# A minibinder against a DUF86 domain-containing protein

The starting design is a 73-residue minibinder that rests two helices and a long loop against its target, a DUF86 domain-containing protein.

Starting design: MTIAEKKANVRVLLAAAEDPEIEEYFGARWRIPDEKVDTDDDDPDDVLNMTNAEYIAYLKRLLRELEEEEARQ

Target: MRTGKRELLDYLQDILDAIESAESFVVDMDYTAFEADEKTNFAAVRALEIVGEASKKIPPDIRREYPDLPWREMAGMRDKLSHDYFGVNLQRVFETVRRDLPPLRASIEKIVEKLKAAEGDRKG

Backbone model:
């Protein structure tokens, strides 16, 4: 089943909302504080899982248009953050939120802006 | 986004795909889990249908194409 344009915008917005949440959860934390704060690290993990679930719904033609974005890592987020033997790799969670999410957020915002501008042109 | 910015992004993706931890735990055959993913099975460049080894090869090709495009500017 192919994703419609309205659904696409919803999934992209879900990604943005999850990124914003994850970034807010770890603001002003170092890794030691993050590791010790079980509520925060559970919330960050859940936010990253939402990114992965929504990314799986992004249509292939969008992924081809923006091939320099980490679509594969986003869609495989759950597997990448965990190991068969250990559950969740909290250091990788923290690094993903602090290093990888800010530029991803900027890139997704640009895609959303472009799609909304195209929608406005058709309505005008 | 400039070609230079796209190349920088692709290099980051390539470094992540070549992470030794990926090879240690998943190997070159790792694929995205099958969970009702919106994929195009007929597109050899749909990155969600690739093994990790195929993705690495794809990223190297993409980087090469960007370098060629840049040389023509």
């Amino acid at each position: 089943m192919r994703t419609g344009k309205r659904e696409l915008l919803d999934y992209l917005q879900d990604i943005l909302d999850a990124i914003e949440s994850a970034e807010s959860f770890v603001v002003d934390m170092d890794y030691t504080a993050f590791e010790a704060d079980e509520k925060t690290n559970f919330a960050a993990v859940r936010a990253l899982e939402i990114v992965g679930e929504a990314s799986k719904k992004i249509p292939p033609d969008i992924r081809r248009e923006y091939p320099d974005l980490p679509w594969r890592e986003m869609a495989g987020m759950r597997d990448k953050l965990s190991h068969d033997y250990f559950g969740v790799n909290l250091q990788r969670v923290f690094e993903t939120v602090r290093r990888d999410l800010p530029p991803l957020r900027a890139s997704i915002e640009k895609i959303v802006e472009k799609l909304k501008a195209a929608e406005g042109d058709r309505k005008g | 986004m400039t070609i230079a910015e796209k190349k920088a992004n692709v290099r980051v993706l390539l470094a992540a795909a070549e992470d030794p931890e990926i090879e240690e735990y998943f190997g070159a055959r790792w694929r995205i889990p099958d969970e009702k993913v919106d994929t195009d099975d007929d597109d050899p460049d749909d990155v969600l249908n690739m093994t990790n080894a195929e993705y690495i090869a794809y990223l190297k090709r993409l980087l090469r194409e960007l370098e060629e495009e840049e040389a023509r500017q």

All structures and outcomes here are computed predictions, plausible but untested by experiment.

In the binder's first helix, K6, N9, V10 and L13 gather around target D68. In the long loop, D43 and D46 form salt bridges with target R64 and R63 respectively, while L48 lies against target R63, R72 and A75. The third helix sets Y55 against target R72 and L62 against target P67.

Each candidate is made from the running best and compared with it. Residues belong to the binder unless marked as the target's.

## Around target R72 and D68

Problem: Would T51S hurt how this binder sticks to the target?

Solution: Yes, it is predicted to hurt badly. Loop residue T51 only grazes target R72, yet with serine the binder cannot be placed reliably. That faint contact does not explain the loss; perhaps threonine's methyl group helps shape the loop.

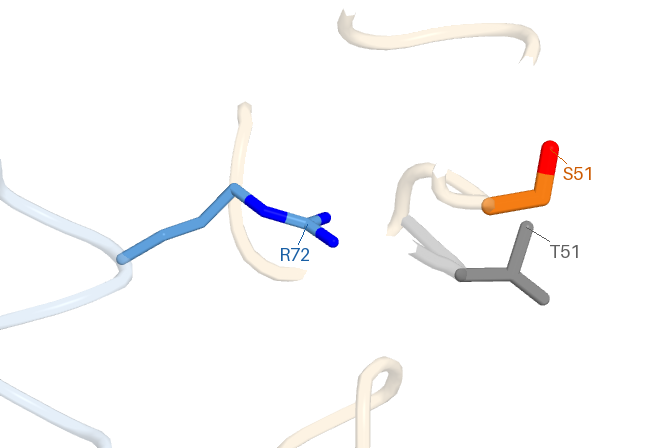
T51S beside target R72, with the old side chain gray, the new one orange and target residues blue. These views use one predicted model apiece and draw its polar contacts as dashes; the description keeps to bonds found in a majority of the models.

Problem: How does the Y55Q candidate fare against the running best?

Solution: It is predicted to fare worse. Tyrosine lies against target R72, whereas glutamine hydrogen-bonds to target R78 and S82 in a different binding pose. The aromatic ring may help hold the original placement.

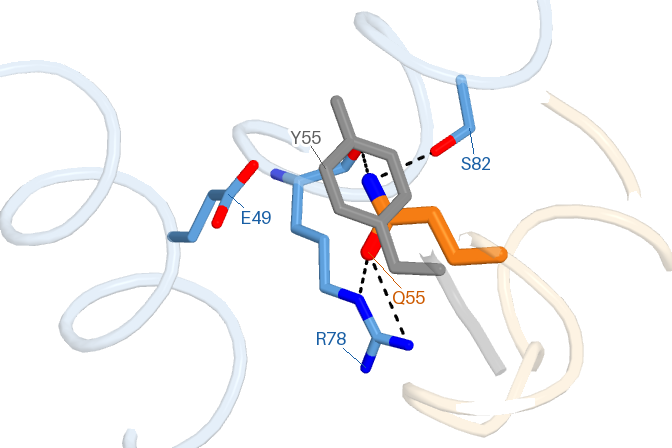
Y55Q with target E49, R78 and S82, the old binder overlaid on the new pose.

Problem: Does the V10A candidate hold on to the target more tightly?

Solution: Seemingly yes, by prediction, and it becomes the running best. Valine in the first helix presses against target D68, while alanine hardly reaches it. Alanine favors helices and may also relieve crowding beside the carboxylate.

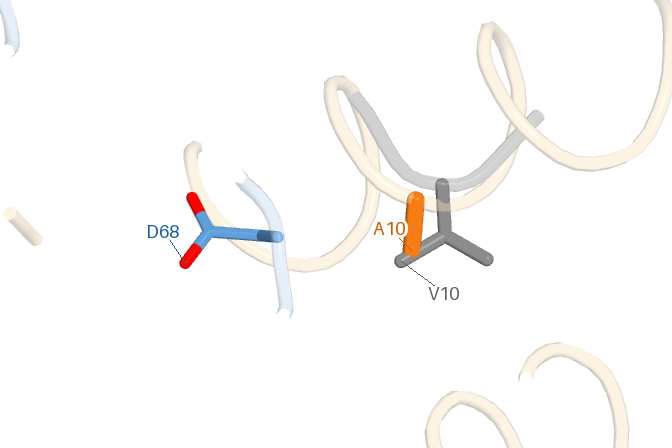
V10A beside target D68.

## In and around the first two helices

Problem: Should the Y25G candidate bind worse than the running best?

Solution: No, it is expected to bind far better, and the substitution is carried forward. In the running best, loop residue Y25 rests on target R92 and E95. Glycine merely brushes target D100, and W30 now reaches target R92. Removing the ring, or freeing the backbone, plausibly lets the second helix settle in.

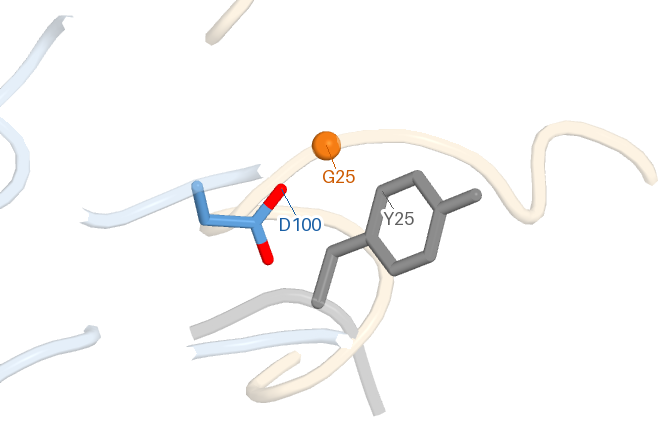
Y25G with target D100, the old binder overlaid on the new pose.

Problem: Before N9R and F26L go on the order sheet together, do they hurt binding?

Solution: Yes, predicted binding suffers greatly. In the first helix, R9 loses asparagine's hydrogen bond to target D68 and makes one to target S107. In the second, L26 keeps much of phenylalanine's footprint but loses target M77 and T96. Y55 also parts from target E73. Neither substitution can be blamed alone.

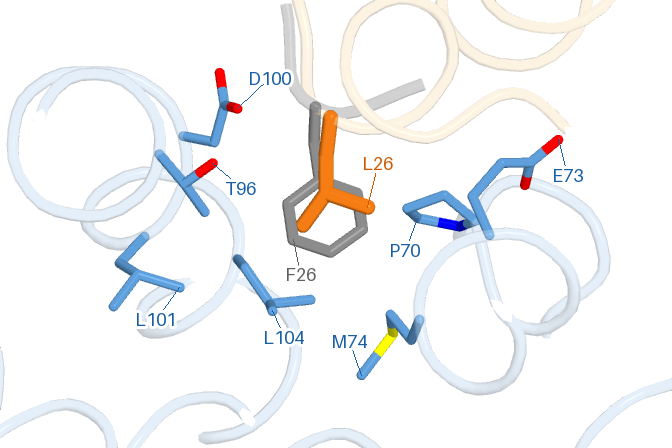
F26L among target P70, E73, M74, T96, D100, L101 and L104.

## The long loop and the third helix

Problem: Would D43E weaken the binder's hold?

Solution: No, no real effect is predicted, and D43 stays. Glutamate preserves the salt bridge to target R64 and adds contact with target P60, suggesting that either acid suits this spot.

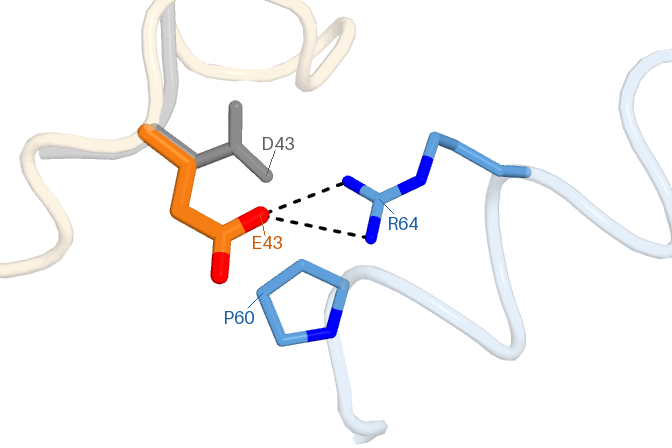
D43E beside target P60 and R64.

Problem: How does D45H compare with the running best?

Solution: It is predicted to fare about equally and is not kept. Aspartate and histidine both just skim target R64, so this loop side chain probably contributes little.

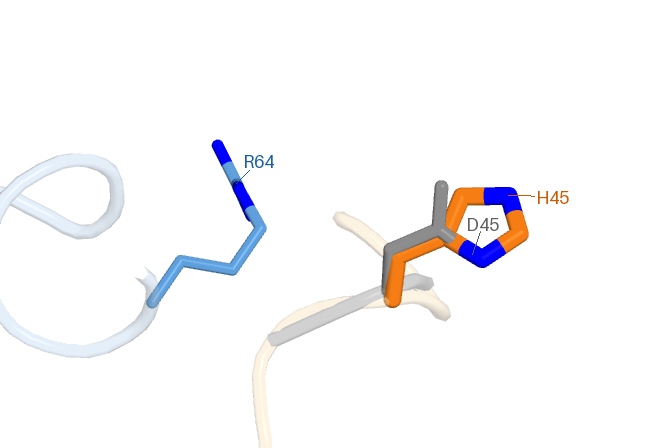
D45H beside target R64.

Problem: Does V47L tighten the grip?

Solution: Seemingly not; the modelled grip loosens. Valine sits against target R72, but leucine meets target R63 instead, and the salt bridge from D43 to target R64 disappears. The longer side chain may displace the neighboring stretch of loop.

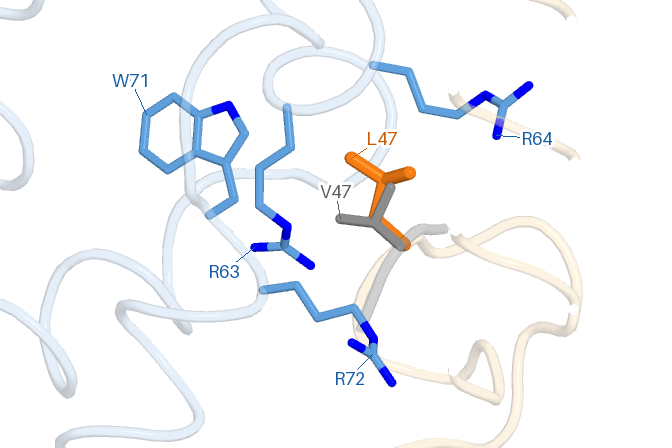
V47L with target R63, R64, W71 and R72.

Problem: Should a candidate carrying D46P and Y55H bind worse?

Solution: Yes, it is expected to bind far worse. Proline gives up aspartate's salt bridge to target R63 and its contact with target P60. Histidine hydrogen-bonds to target R72 but loses tyrosine's contacts with target E73. The bridge from D43 to target R64 goes too. Either substitution, or both, could be responsible.

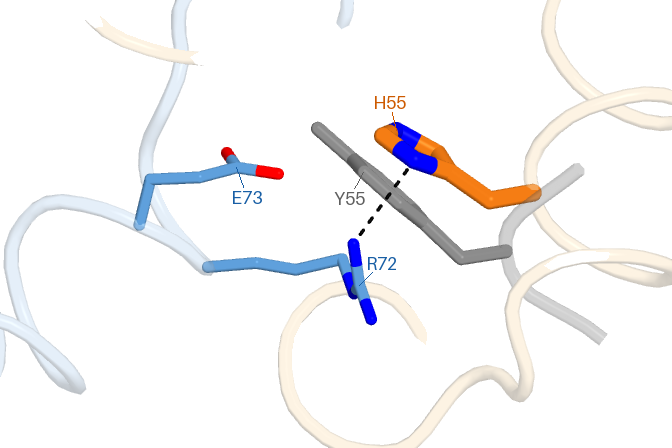
Y55H beside target R72 and E73.

Problem: Would ordering D38E together with D41N cost any binding?

Solution: No, the pair is predicted to help, and both join the running best. E38 keeps the backbone hydrogen bonds to target K56 and D79, still near the latter's like charge, and adds a salt bridge to target R78 and a hydrogen bond to target H83. Position 41 stays at the fringe, near target P60 and now R63. Glutamate's extra reach is a plausible explanation, but neither change is tested alone.

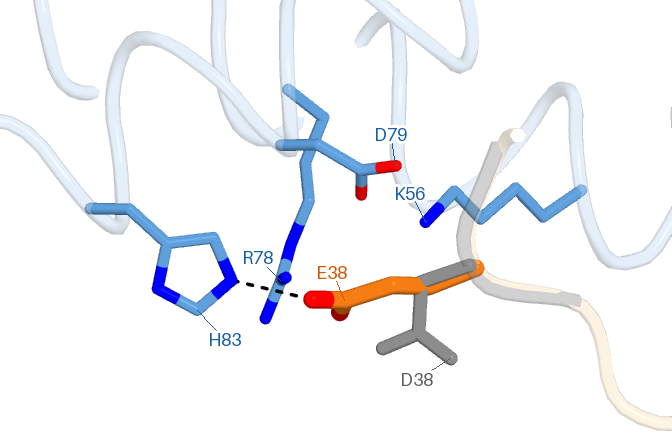
D38E with target K56, R78, D79 and H83.

Problem: Would Y58F hurt how the binder sticks?

Solution: No, the prediction shows little change, and Y58 stays. Both rings rest on target P67 from the third helix, so the hydroxyl seems dispensable, although V47 loses touch with target R72.

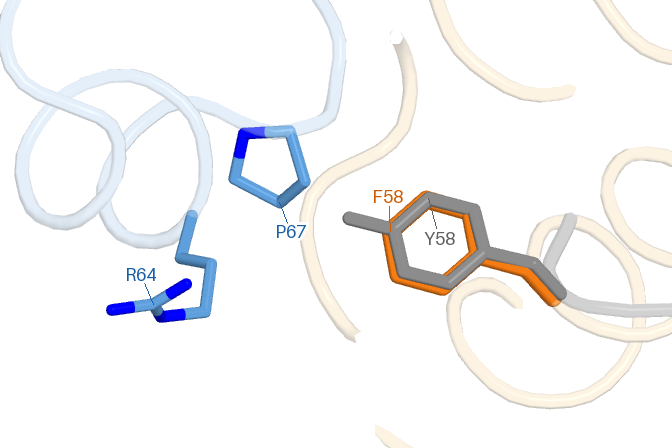
Y58F with target R64 and P67.

Problem: How does D46E fare against the running best?

Solution: It is predicted to fare worse. Glutamate still meets target P60 and bridges to target R63. However, while L48 gains target W71 and R72, V47 loses target R72 and Y55 loses target E73. Keeping the bridge with a longer side chain may push the loop out of position.

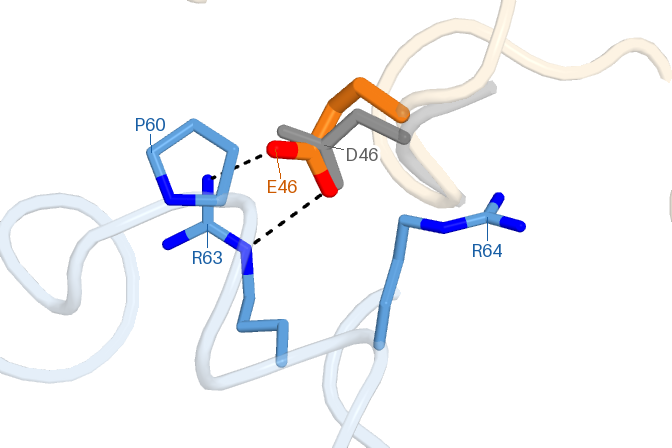
D46E with target P60, R63 and R64.

## The second helix and the loop beyond it

Problem: Does the G27K candidate hold the target more tightly?

Solution: Seemingly not; its predicted grip loosens sharply. Glycine in the second helix scarcely meets target E73, whereas lysine leans on target P70. I32 loses its backbone hydrogen bond to target R72, and E38 its bridge to target R78. There may be too little room for a long side chain.

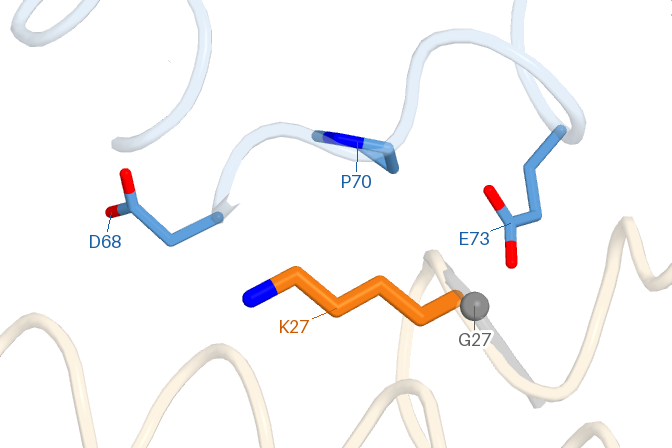
G27K with target D68, P70 and E73.

Problem: Should the D46T candidate bind worse than the running best?

Solution: Yes, far worse by prediction. Threonine trades the salt bridge with target R63 for a hydrogen bond and leaves target P60, while E38 loses its bridge to target R78. Together with D46E, this suggests that both charge and length matter here.

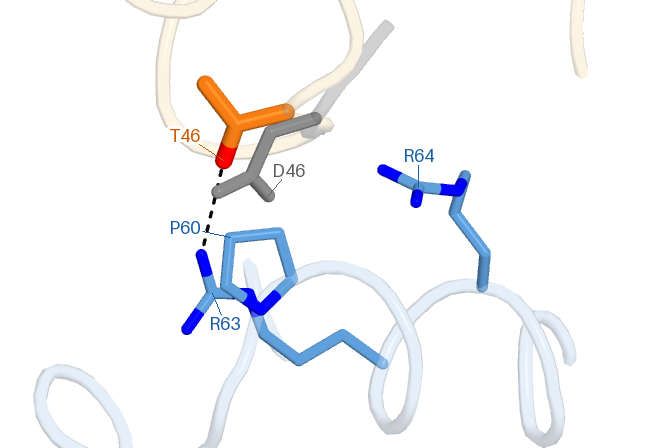
D46T with target P60, R63 and R64.

Problem: Before F26G is ordered, does it hurt binding?

Solution: Yes, computed binding suffers. Phenylalanine nestles among target P70, E73, M74, M77, T96, D100 and L104, and glycine keeps no lasting contact. The ring probably serves to fill this partly hydrophobic patch.

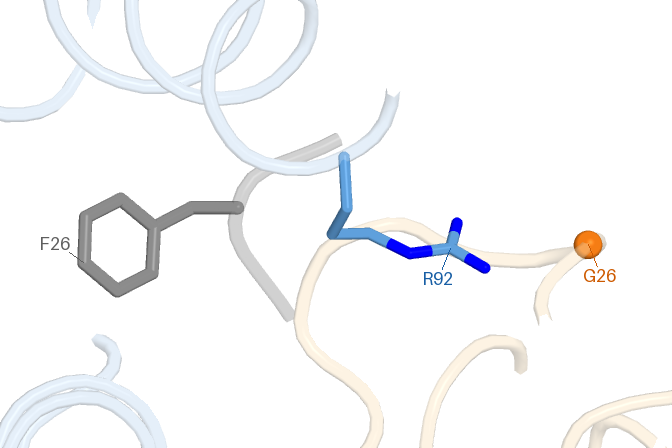
F26G with target R92, the old binder overlaid on the new pose.

Problem: Would R29P weaken the hold on the target?

Solution: Yes, it is predicted to hurt. Arginine forms salt bridges with target E95 and D100, while proline touches only target R92. Neighboring W30 loses target E73 and R92. Proline lacks a backbone amide hydrogen and may distort the second helix.

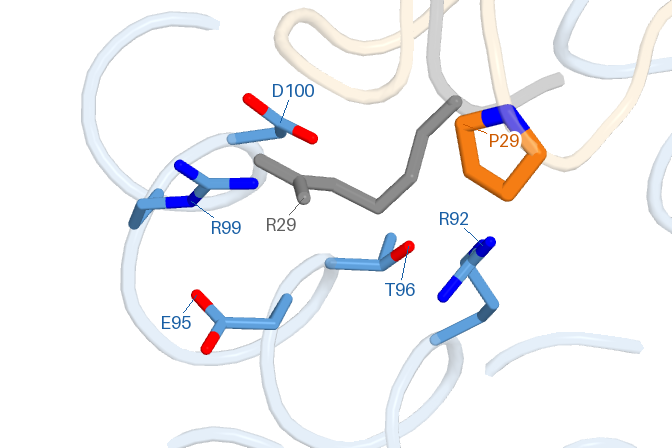
R29P with target R92, E95, T96, R99 and D100.

Problem: How does R29Y fare at the same position?

Solution: It is predicted to fare about as well as the running best, and R29 stays. Tyrosine gives up the salt bridges but still lies along target R92 and E95, hydrogen-bonding to the latter. Positive charge therefore seems optional here if packing and helix shape survive.

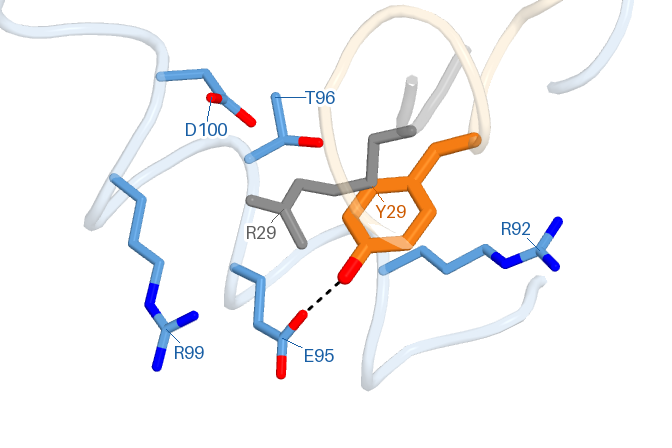
R29Y with target R92, E95, T96, R99 and D100.

## The amino terminus and the second helix

Problem: Do M1K and G27R together tighten the grip?

Solution: Seemingly not; the predicted grip is far looser. Beforehand, M1 rests on target K110 and G27 grazes target E73; afterward, no reliable binding pose emerges. Crowding at position 27 would agree with G27K, but a contribution from M1K cannot be excluded.

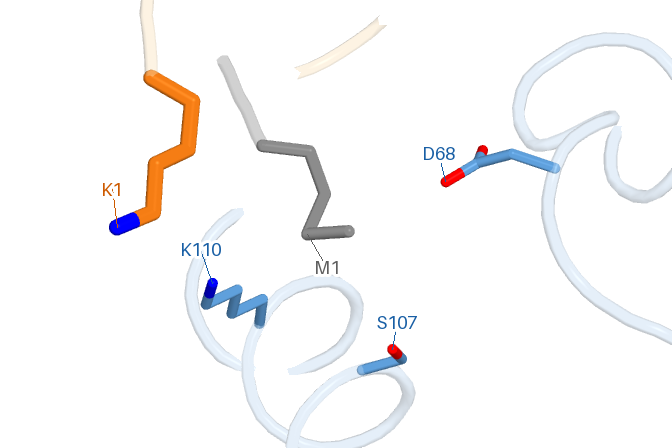
M1K with target D68, S107 and K110, the candidate overlaid on the earlier design's pose.

Problem: Should a candidate with E5K and W30Q bind worse?

Solution: Yes, it is expected to bind far worse. Reversing the charge at position 5, in the first helix, removes a salt bridge to target K110. W30 lies against target E73, M77, K80, L81 and R92 and hydrogen-bonds to target T96, whereas glutamine only brushes target H83. The pose shifts and R29 loses contacts too. The two substitutions' effects cannot be separated.

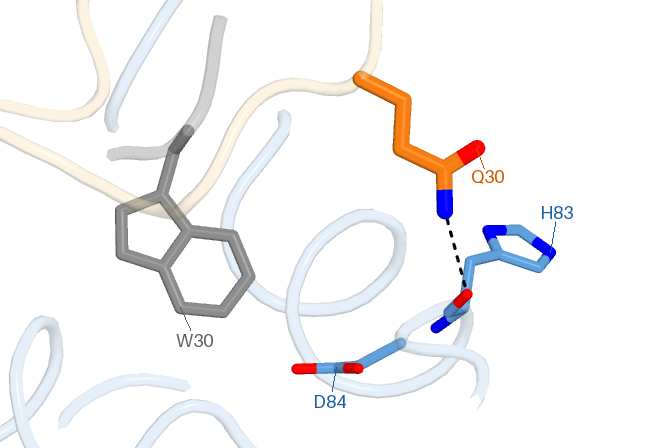
W30Q with target H83 and D84, the old binder overlaid on the new pose.

## What this target wants from a binder

The best design overall carries V10A, Y25G, D38E and D41N. It is predicted to bind far better than the start, with a confidently modelled interface.

Final design: MTIAEKKANARVLLAAAEDPEIEEGFGARWRIPDEKVETDNDDPDDVLNMTNAEYIAYLKRLLRELEEEEARQ

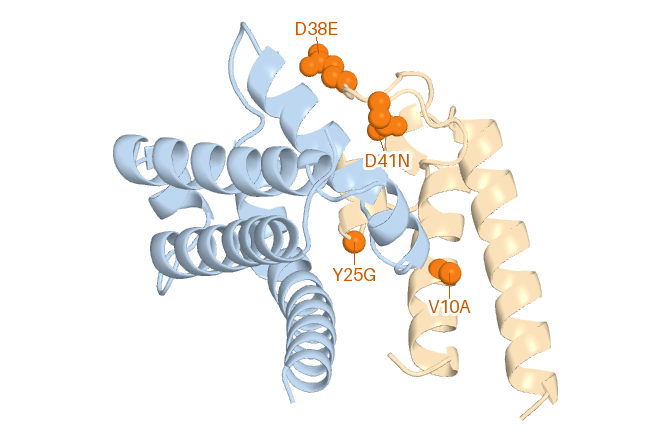
The final complex, with the target pale blue, the binder pale orange and side chains that differ from the start as orange spheres.

The predictions favor large aromatic side chains on the second helix: F26 against target P70, M74 and M77, and probably W30 against target M77, K80 and L81, though it is changed only in a pair. Beside them, glycine is preferred at 25 and 27, and position 29 accepts arginine or tyrosine. Near target D68, alanine suits position 10 better than valine.

Along the long loop, they favor acids facing the target's arginines: aspartate at 46 for target R63, either acid at 43 for target R64, and glutamate at 38, accompanied by N41, for target R78. Around target R72, they favor keeping V47, T51 and Y55. Positions 45 and 58 tolerate the changes tried.

The predictions argue against long basic side chains at 27, proline at 29, stripping the rings from 26 or 55, and altering the charge or length of D46.